Engineer: The target is a DUF559 domain-containing protein from Actinomycetes, possibly just one domain of it, and the binder is an 87-residue minibinder.

Target: MHVQARVVDERGVVLARVDFLFDQGVIGEFDGRVKYSSHLRPGETSADVVFREKLREDALREAGWIVIRWTWAVLAHPDRLIQRIRRALDEAHRQQRPSRLWVPAA

Starting design: DEEKEEEFEELLDELMMLATALVILALLLRDEKDFREEAKEFYERFVEDWDEFKELHDDDNFEEYDFDPPMQIGLDVLKTLFEEISR

Structure prediction before any mutation:
Amino acid sequence: MHVQARVVDERGVVLARVDFLFDQGVIGEFDGRVKYSSHLRPGETSADVVFREKLREDALREAGWIVIRWTWAVLAHPDRLIQRIRRALDEAHRQQRPSRLWVPAA
Amino acid sequence: DEEKEEEFEELLDELMMLATALVILALLLRDEKDFREEAKEFYERFVEDWDEFKELHDDDNFEEYDFDPPMQIGLDVLKTLFEEISR
């Protein structure tokens, strides 16, 4: 498991910095409660944030990654989180995808 | 104060990431080679950020965040993990 790893394309261009990366082809994303109105960039609406996050997630899946997301509420049910990760790892193993590219956090 | 709110959000995000990393280590990756070293590093970072977070939490304007019950459960898992790795 790698924290804050950077997913790259075949040219080494960073596609995204992700919260959790599992070498087997799984990305875990922490979806913070406060990402909507209080985390807006200047001139950005809540709808803009949602769209930007969708484009980012789509790019990760197009690069061959399985993406799972969870909130801080999952810490009340840690066994559920682990089961979700195990299922995603099993799915990544079954997919027989090419090597997914990433580099460590800086 | 916009600067304080930004620090609060960054600390909360980091606390959640560190708590989640420790839960994953404890429940999924316990048999990994570097388990003890990684768990200790994340726990120490979590404690430092938690102390800083408590200083900022004195601001009653942030009462709308309902993170106490899930965070408390995460803290209990972290304490159990740290006690195991410290034996």

What is the site like?

Analyst: It is a largely hydrophobic surface of helices and strands, bordered by a more polar loop. The binder's first helix lies across it, with the third helix alongside. Every structure and outcome here comes from a prediction model, not measurement, and real binding may differ.

Engineer: What does the substitution E9M do in the binder's first helix?

Analyst: Glu9 hydrogen-bonds to the target's Ser38. The mutant is about level by the score, so the starting design remains the running best. Methionine finds no lasting contact, which suggests that this hydrogen bond contributes little here.

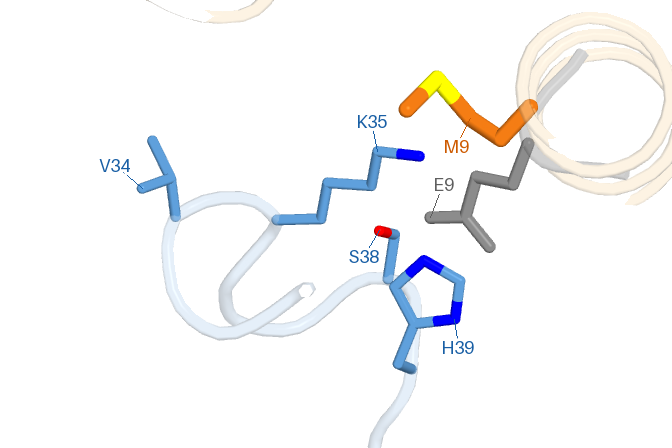
E9M near target Val34, Lys35, Ser38 and His39, with the old side chain gray, the new one orange and target residues blue. In every panel, a dashed line is a polar contact in that particular model; a bond that most other predictions lack is treated as absent in the text.

Engineer: And I73W, in the third helix?

Analyst: Ile73 rests against target Ala76. Predicted binding is essentially unchanged, and isoleucine stays. Tryptophan lies against the target's Leu75 and Pro78 instead, apparently trading one hydrophobic contact for another.

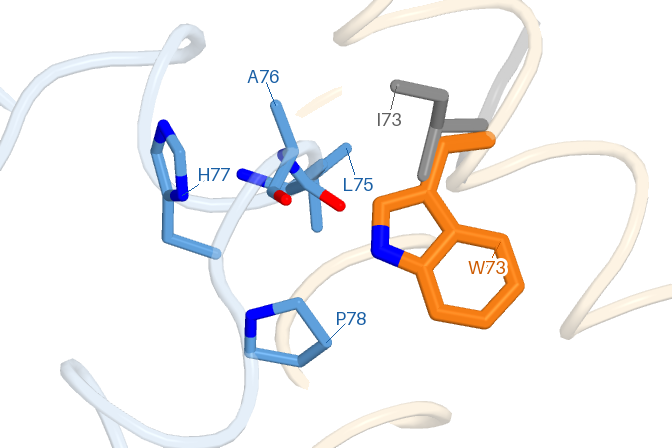
I73W beside target Leu75, Ala76 and Pro78.

Engineer: What about M16G?

Analyst: Met16, in the first helix, sits against target Phe30 and Trp72. This mutant is predicted to bind more tightly and becomes the running best. Glycine hardly reaches either ring, but binder Leu15 now meets target Trp72, Ala21 meets target Phe20, and Thr20 hydrogen-bonds to target Trp70. Removing the side chain may let the helix settle closer.

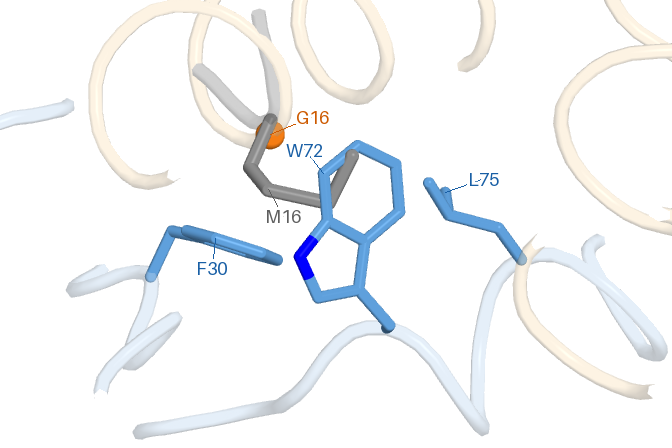
M16G with target Phe30, Trp72 and Leu75.

Engineer: How do M17I, T20Y and P70H fare together?

Analyst: Met17 touches the target's Val3, Gln4, Asp19 and Phe20. Thr20 contacts target Phe20 and Trp70, and Pro70, in the third helix, touches target Ala73. The combination is superior by the score, and all three carry forward.

Ile17 keeps only Asp19 and Phe20, while His70 adds target Trp72. Tyr20 nestles among the target's Phe20, Phe30, Trp70, Thr71, Val74, Leu75 and Leu81, and hydrogen-bonds to the backbone of Thr71, Trp72 and Leu75. A ring tipped with a hydroxyl suits a greasy pocket with exposed backbone, though this mutant cannot apportion the credit.

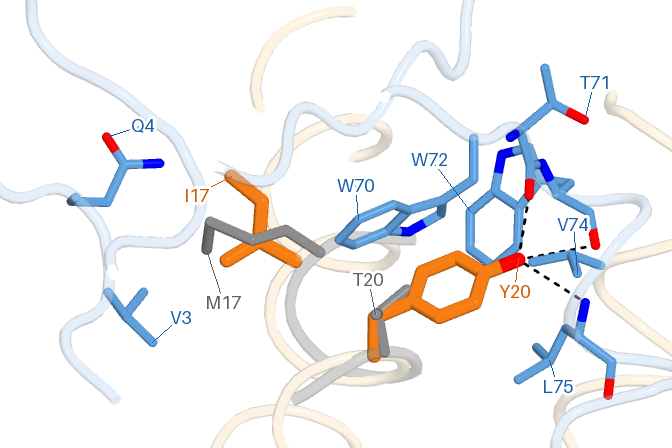
T20Y and M17I with target Val3, Gln4, Trp70, Thr71, Trp72, Val74 and Leu75.

Engineer: What happens with A19E and V77P?

Analyst: Binder Ala19 only grazes target Trp72, and binder Val77 only grazes target Leu75. The pair is far inferior by the score and is dropped. The model cannot place this binder with confidence. A charge beside hydrophobic residues could be responsible, as could a proline disrupting the third helix.

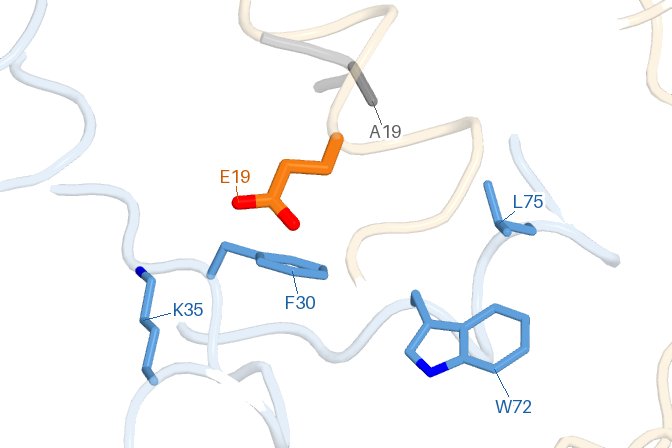
A19E near target Phe30, Lys35, Trp72 and Leu75.

Engineer: And D68Y?

Analyst: Asp68, in the third helix, lies against target Trp72. The substitution is predicted to strengthen binding, giving a new running best. Tyr68 itself has no stable target contact, so the benefit seems indirect. Binder Glu9 bonds to target Ser38, Val23 meets target Pro78, and Leu28 meets target Ile85. Taking a charge away from the tryptophan may help the binder seat itself.

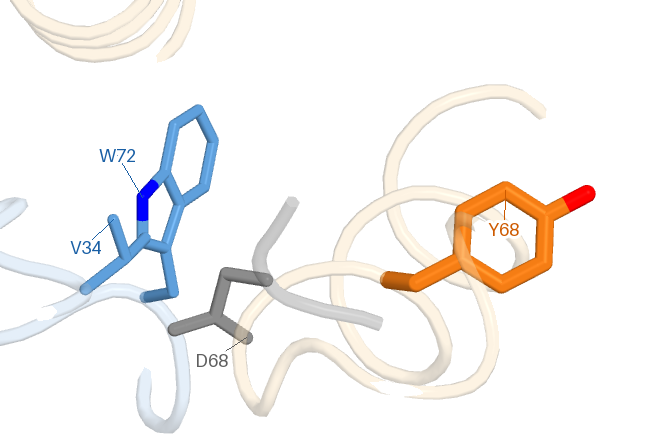
D68Y with target Val34 and Trp72.

Engineer: Back in the first helix, what does L12K do?

Analyst: Leu12 leans on target Trp72. The mutant is predicted to bind more weakly, so leucine stays. Lysine still reaches Trp72, and binder Asp66 gains target Val34, but the contacts of Glu9 with target Ser38, Val23 with target Pro78 and Tyr65 with target Val34 disappear. Lysine probably fits this nonpolar spot less well and shifts the binder.

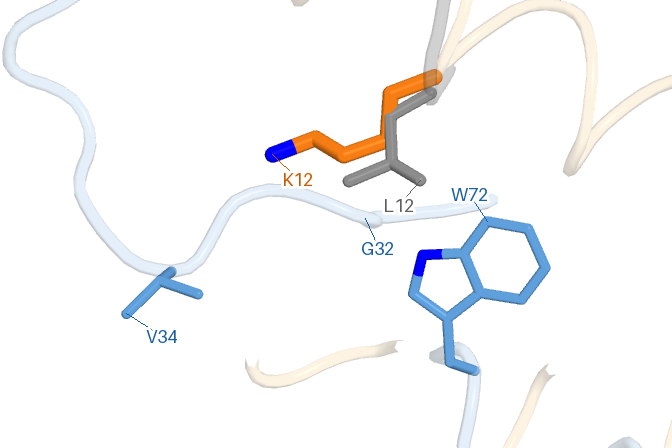
L12K beside target Gly32, Val34 and Trp72.

Engineer: What about L12Y with F67D and H70F?

Analyst: The binder's Leu12, Phe67 and His70 all touch target Trp72, and His70 also touches target Ala73. By the score this mutant is inferior, and none of the three is kept. Tyr12 adds target Gly32 and Val34 and a hydrogen bond to Trp72, while Asp67 and Phe70 keep the old partners. Binder Ile73 loses target Ala76. A carboxylate against the tryptophan, or crowding by the new rings, could outweigh the gains.

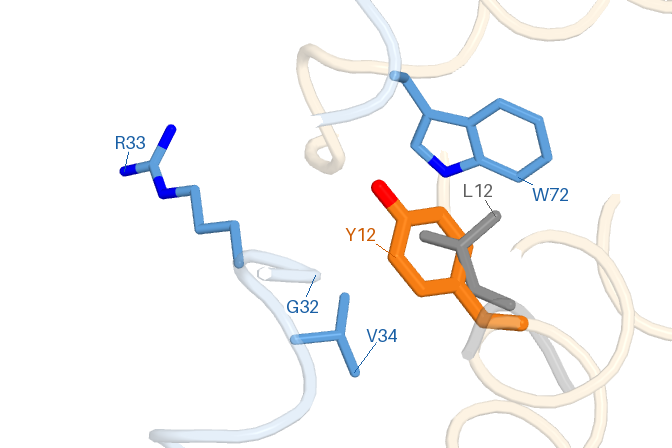
L12Y with target Gly32, Arg33, Val34 and Trp72.

Engineer: And L28M, at the end of the first helix?

Analyst: Leu28 lies against the target's Ile82, Ile85 and Arg86. Predicted binding hardly moves, and the running best stands. Methionine keeps both isoleucines but loses Arg86, so this patch seems to accept either hydrophobic side chain.

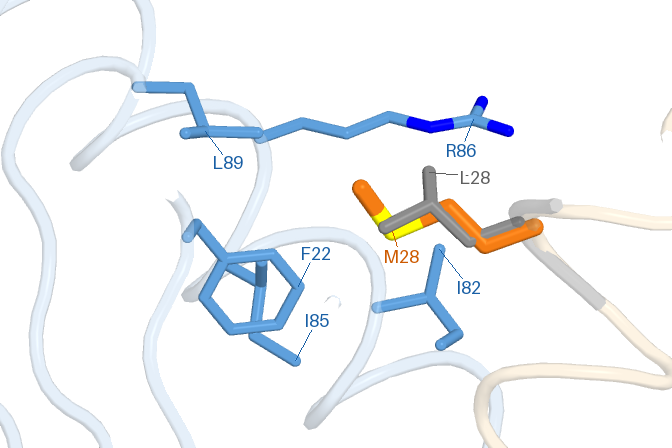
L28M among target Phe22, Ile82, Ile85, Arg86 and Leu89.

Engineer: What does Y20M do?

Analyst: Binder Tyr20 fills the pocket around target Phe30 and Trp70 and bonds to the backbone there. Replacing it is predicted to weaken binding, so tyrosine is retained. Methionine preserves much of the packing, but loses target Thr71, Leu81 and all those hydrogen bonds. This suggests that the pocket rewards tyrosine's shape and hydroxyl beyond simple hydrophobicity.

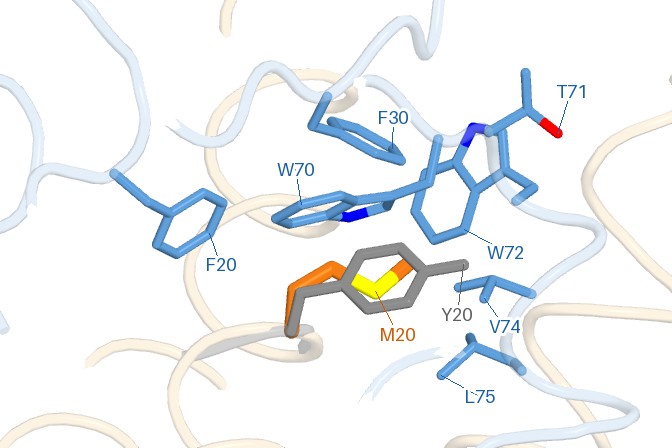
Y20M among target Phe20, Phe30, Trp70, Thr71, Trp72, Val74 and Leu75.

Engineer: How about V23G, a turn further along?

Analyst: Binder Val23 touches target Pro78. The mutant is predicted to bind much more weakly and is set aside. No reliable bound structure emerges. Glycine may both leave a gap and loosen the helix.

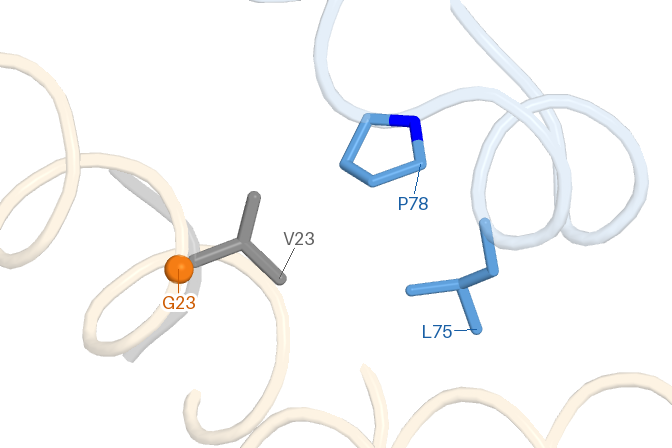
V23G next to target Leu75 and Pro78.

Engineer: And V23K?

Analyst: This replaces the same valine against target Pro78. It is far inferior by the score, so Val23 stays. Again the binder's placement is uncertain. Lysine is comfortable in helices, so the two results together point to a need for a compact, nonpolar side chain.

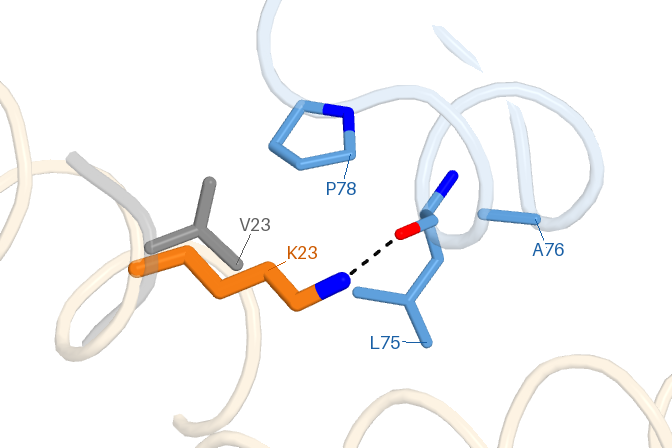
V23K near target Leu75, Ala76 and Pro78.

Engineer: What do E6R and E9Q do together?

Analyst: Binder Glu6 has no consistent target contact, while Glu9 now touches target Val34 and hydrogen-bonds to target Ser38. Tighter binding is predicted, and this mutant becomes the running best. Gln9 bonds to the backbone of target Gly32 and Val34 and lies against Arg33, while binder Leu12 and Phe67 gain Val34. An amide can donate hydrogen bonds to backbone carbonyls, which glutamate and methionine cannot. Arg6 makes no lasting contact, but its change of charge may also contribute.

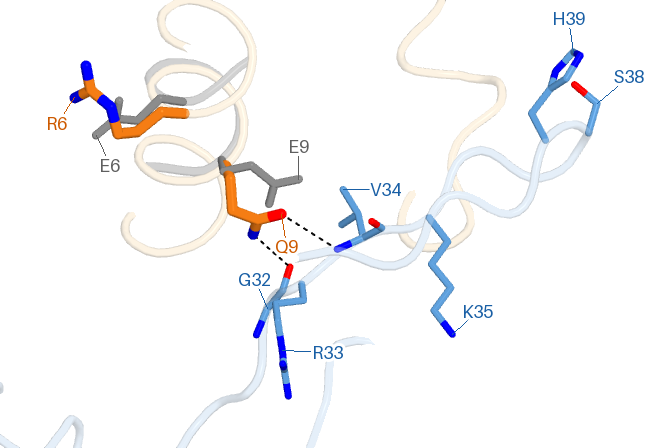
E9Q and E6R with target Gly32, Arg33, Val34, Lys35, Ser38 and His39.

Engineer: What about E64D, I73Q and G74A?

Analyst: Glu64, in the binder's loop before the third helix, rests on target Tyr36 and bonds through its backbone to target Ser37. Ile73 touches target Ala76, and Gly74 just brushes target Leu75. The trio is predicted to weaken binding and is not adopted. Gln73 and Ala74 keep much the same contacts, but Asp64 loses its hold, and binder Tyr65 loses target Lys35. A loosened loop is a plausible cause, though the other substitutions cannot be excluded.

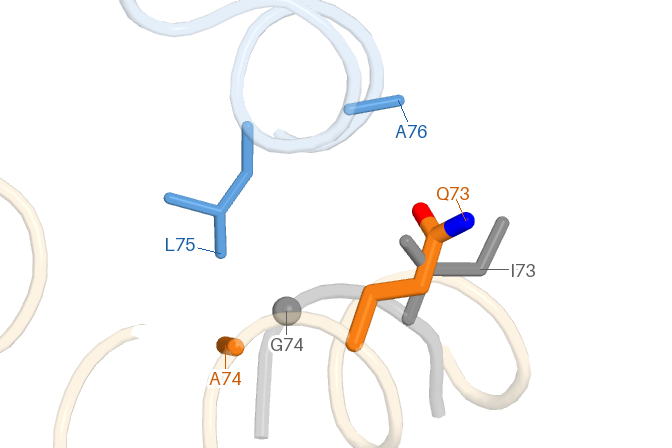
I73Q and G74A beside target Leu75 and Ala76.

Engineer: And D13Q with F67I?

Analyst: Binder Asp13 skims the target's Phe30, Gly32 and Arg33, and Phe67 sits against target Val34 and Trp72. The mutant is inferior by the score, leaving the running best in place. Ile67 keeps both partners, and Gln13 bonds to target Asp19 and the backbone of Phe30 and Gly32. However, binder Gln9 loses Gly32 and Arg33. The glutamines may compete, or isoleucine may fill less space than the ring.

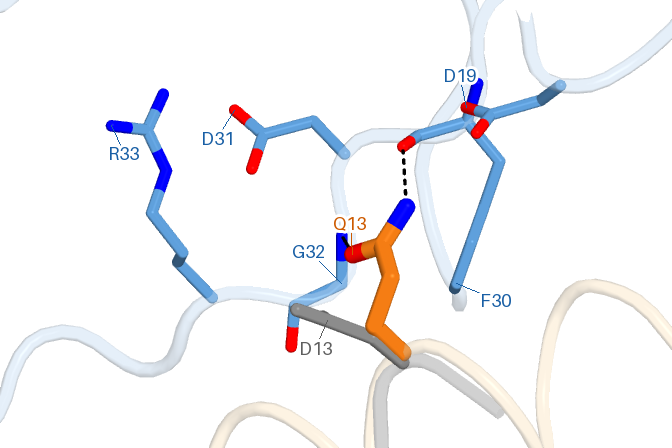
D13Q with target Asp19, Phe30, Gly32 and Arg33.

Engineer: What does D66E do in the binder's loop?

Analyst: Asp66 touches target Val34 and Lys35, and both its backbone and side chain bond to the Lys35 backbone. Weaker binding is predicted, so aspartate remains. Glu66 holds no stable contact. The charge is the same, so the extra methylene probably spoils the hydrogen-bond geometry.

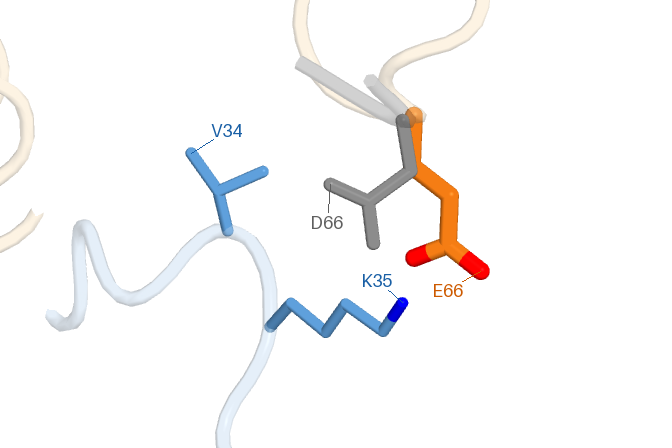
D66E next to target Val34 and Lys35.

Engineer: And L12F?

Analyst: Binder Leu12 now sits against both Val34 and Trp72 of the target. The mutant is predicted to bind more weakly and is not kept. Phenylalanine retains both partners, and binder Gln9 and Asp13 reach target His39, but Val23 loses target Pro78 and Tyr65 loses target Lys35. As with lysine and perhaps tyrosine, a longer or bulkier side chain seems to nudge the binder out of place.

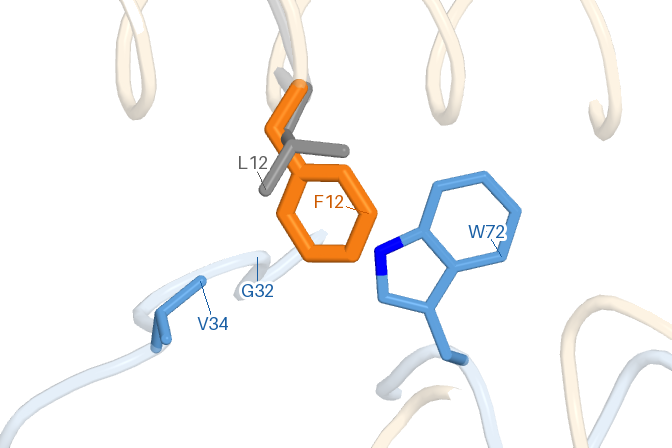
L12F beside target Gly32, Val34 and Trp72.

Engineer: Which design is best overall?

Analyst: The one carrying E6R, E9Q, M16G, M17I, T20Y, D68Y and P70H. It is far superior to the start by the score, and its interface is confidently predicted.

Final design: DEEKEREFQELLDELGILAYALVILALLLRDEKDFREEAKEFYERFVEDWDEFKELHDDDNFEEYDFYPHMQIGLDVLKTLFEEISR

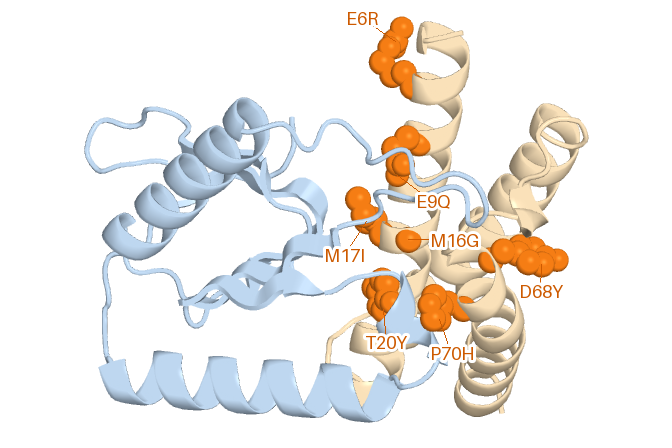
The final complex, with the target pale blue, the binder pale orange and the side chains that differ from the start as orange spheres.

Engineer: So what does this target want from a binder?

Analyst: The predictions favor a helix anchored by tyrosine at binder position 20, whose ring fills the pocket and whose hydroxyl reaches the backbone. They favor glycine over methionine at 16, leucine at 12 and compact valine at 23. Hydrophobic residues at 24, 27 and 28 cover the target's Phe22, Pro78, Ile82 and Ile85, with some latitude at 28.

Along the target's polar loop, they favor backbone hydrogen bonds from Gln9, tested alongside Arg6, and from the binder's loop at 64 to 66, with aspartate at 66. Beside target Trp72, the favored design has Phe67 and His70, and tyrosine replacing aspartate at 68.

The predictions argue against glycine or lysine at 23, lysine or a ring at 12, methionine at 20, glutamate at 66, and glutamate at 19 combined with proline at 77. They also suggest that extra contacts are of little value when they displace existing ones.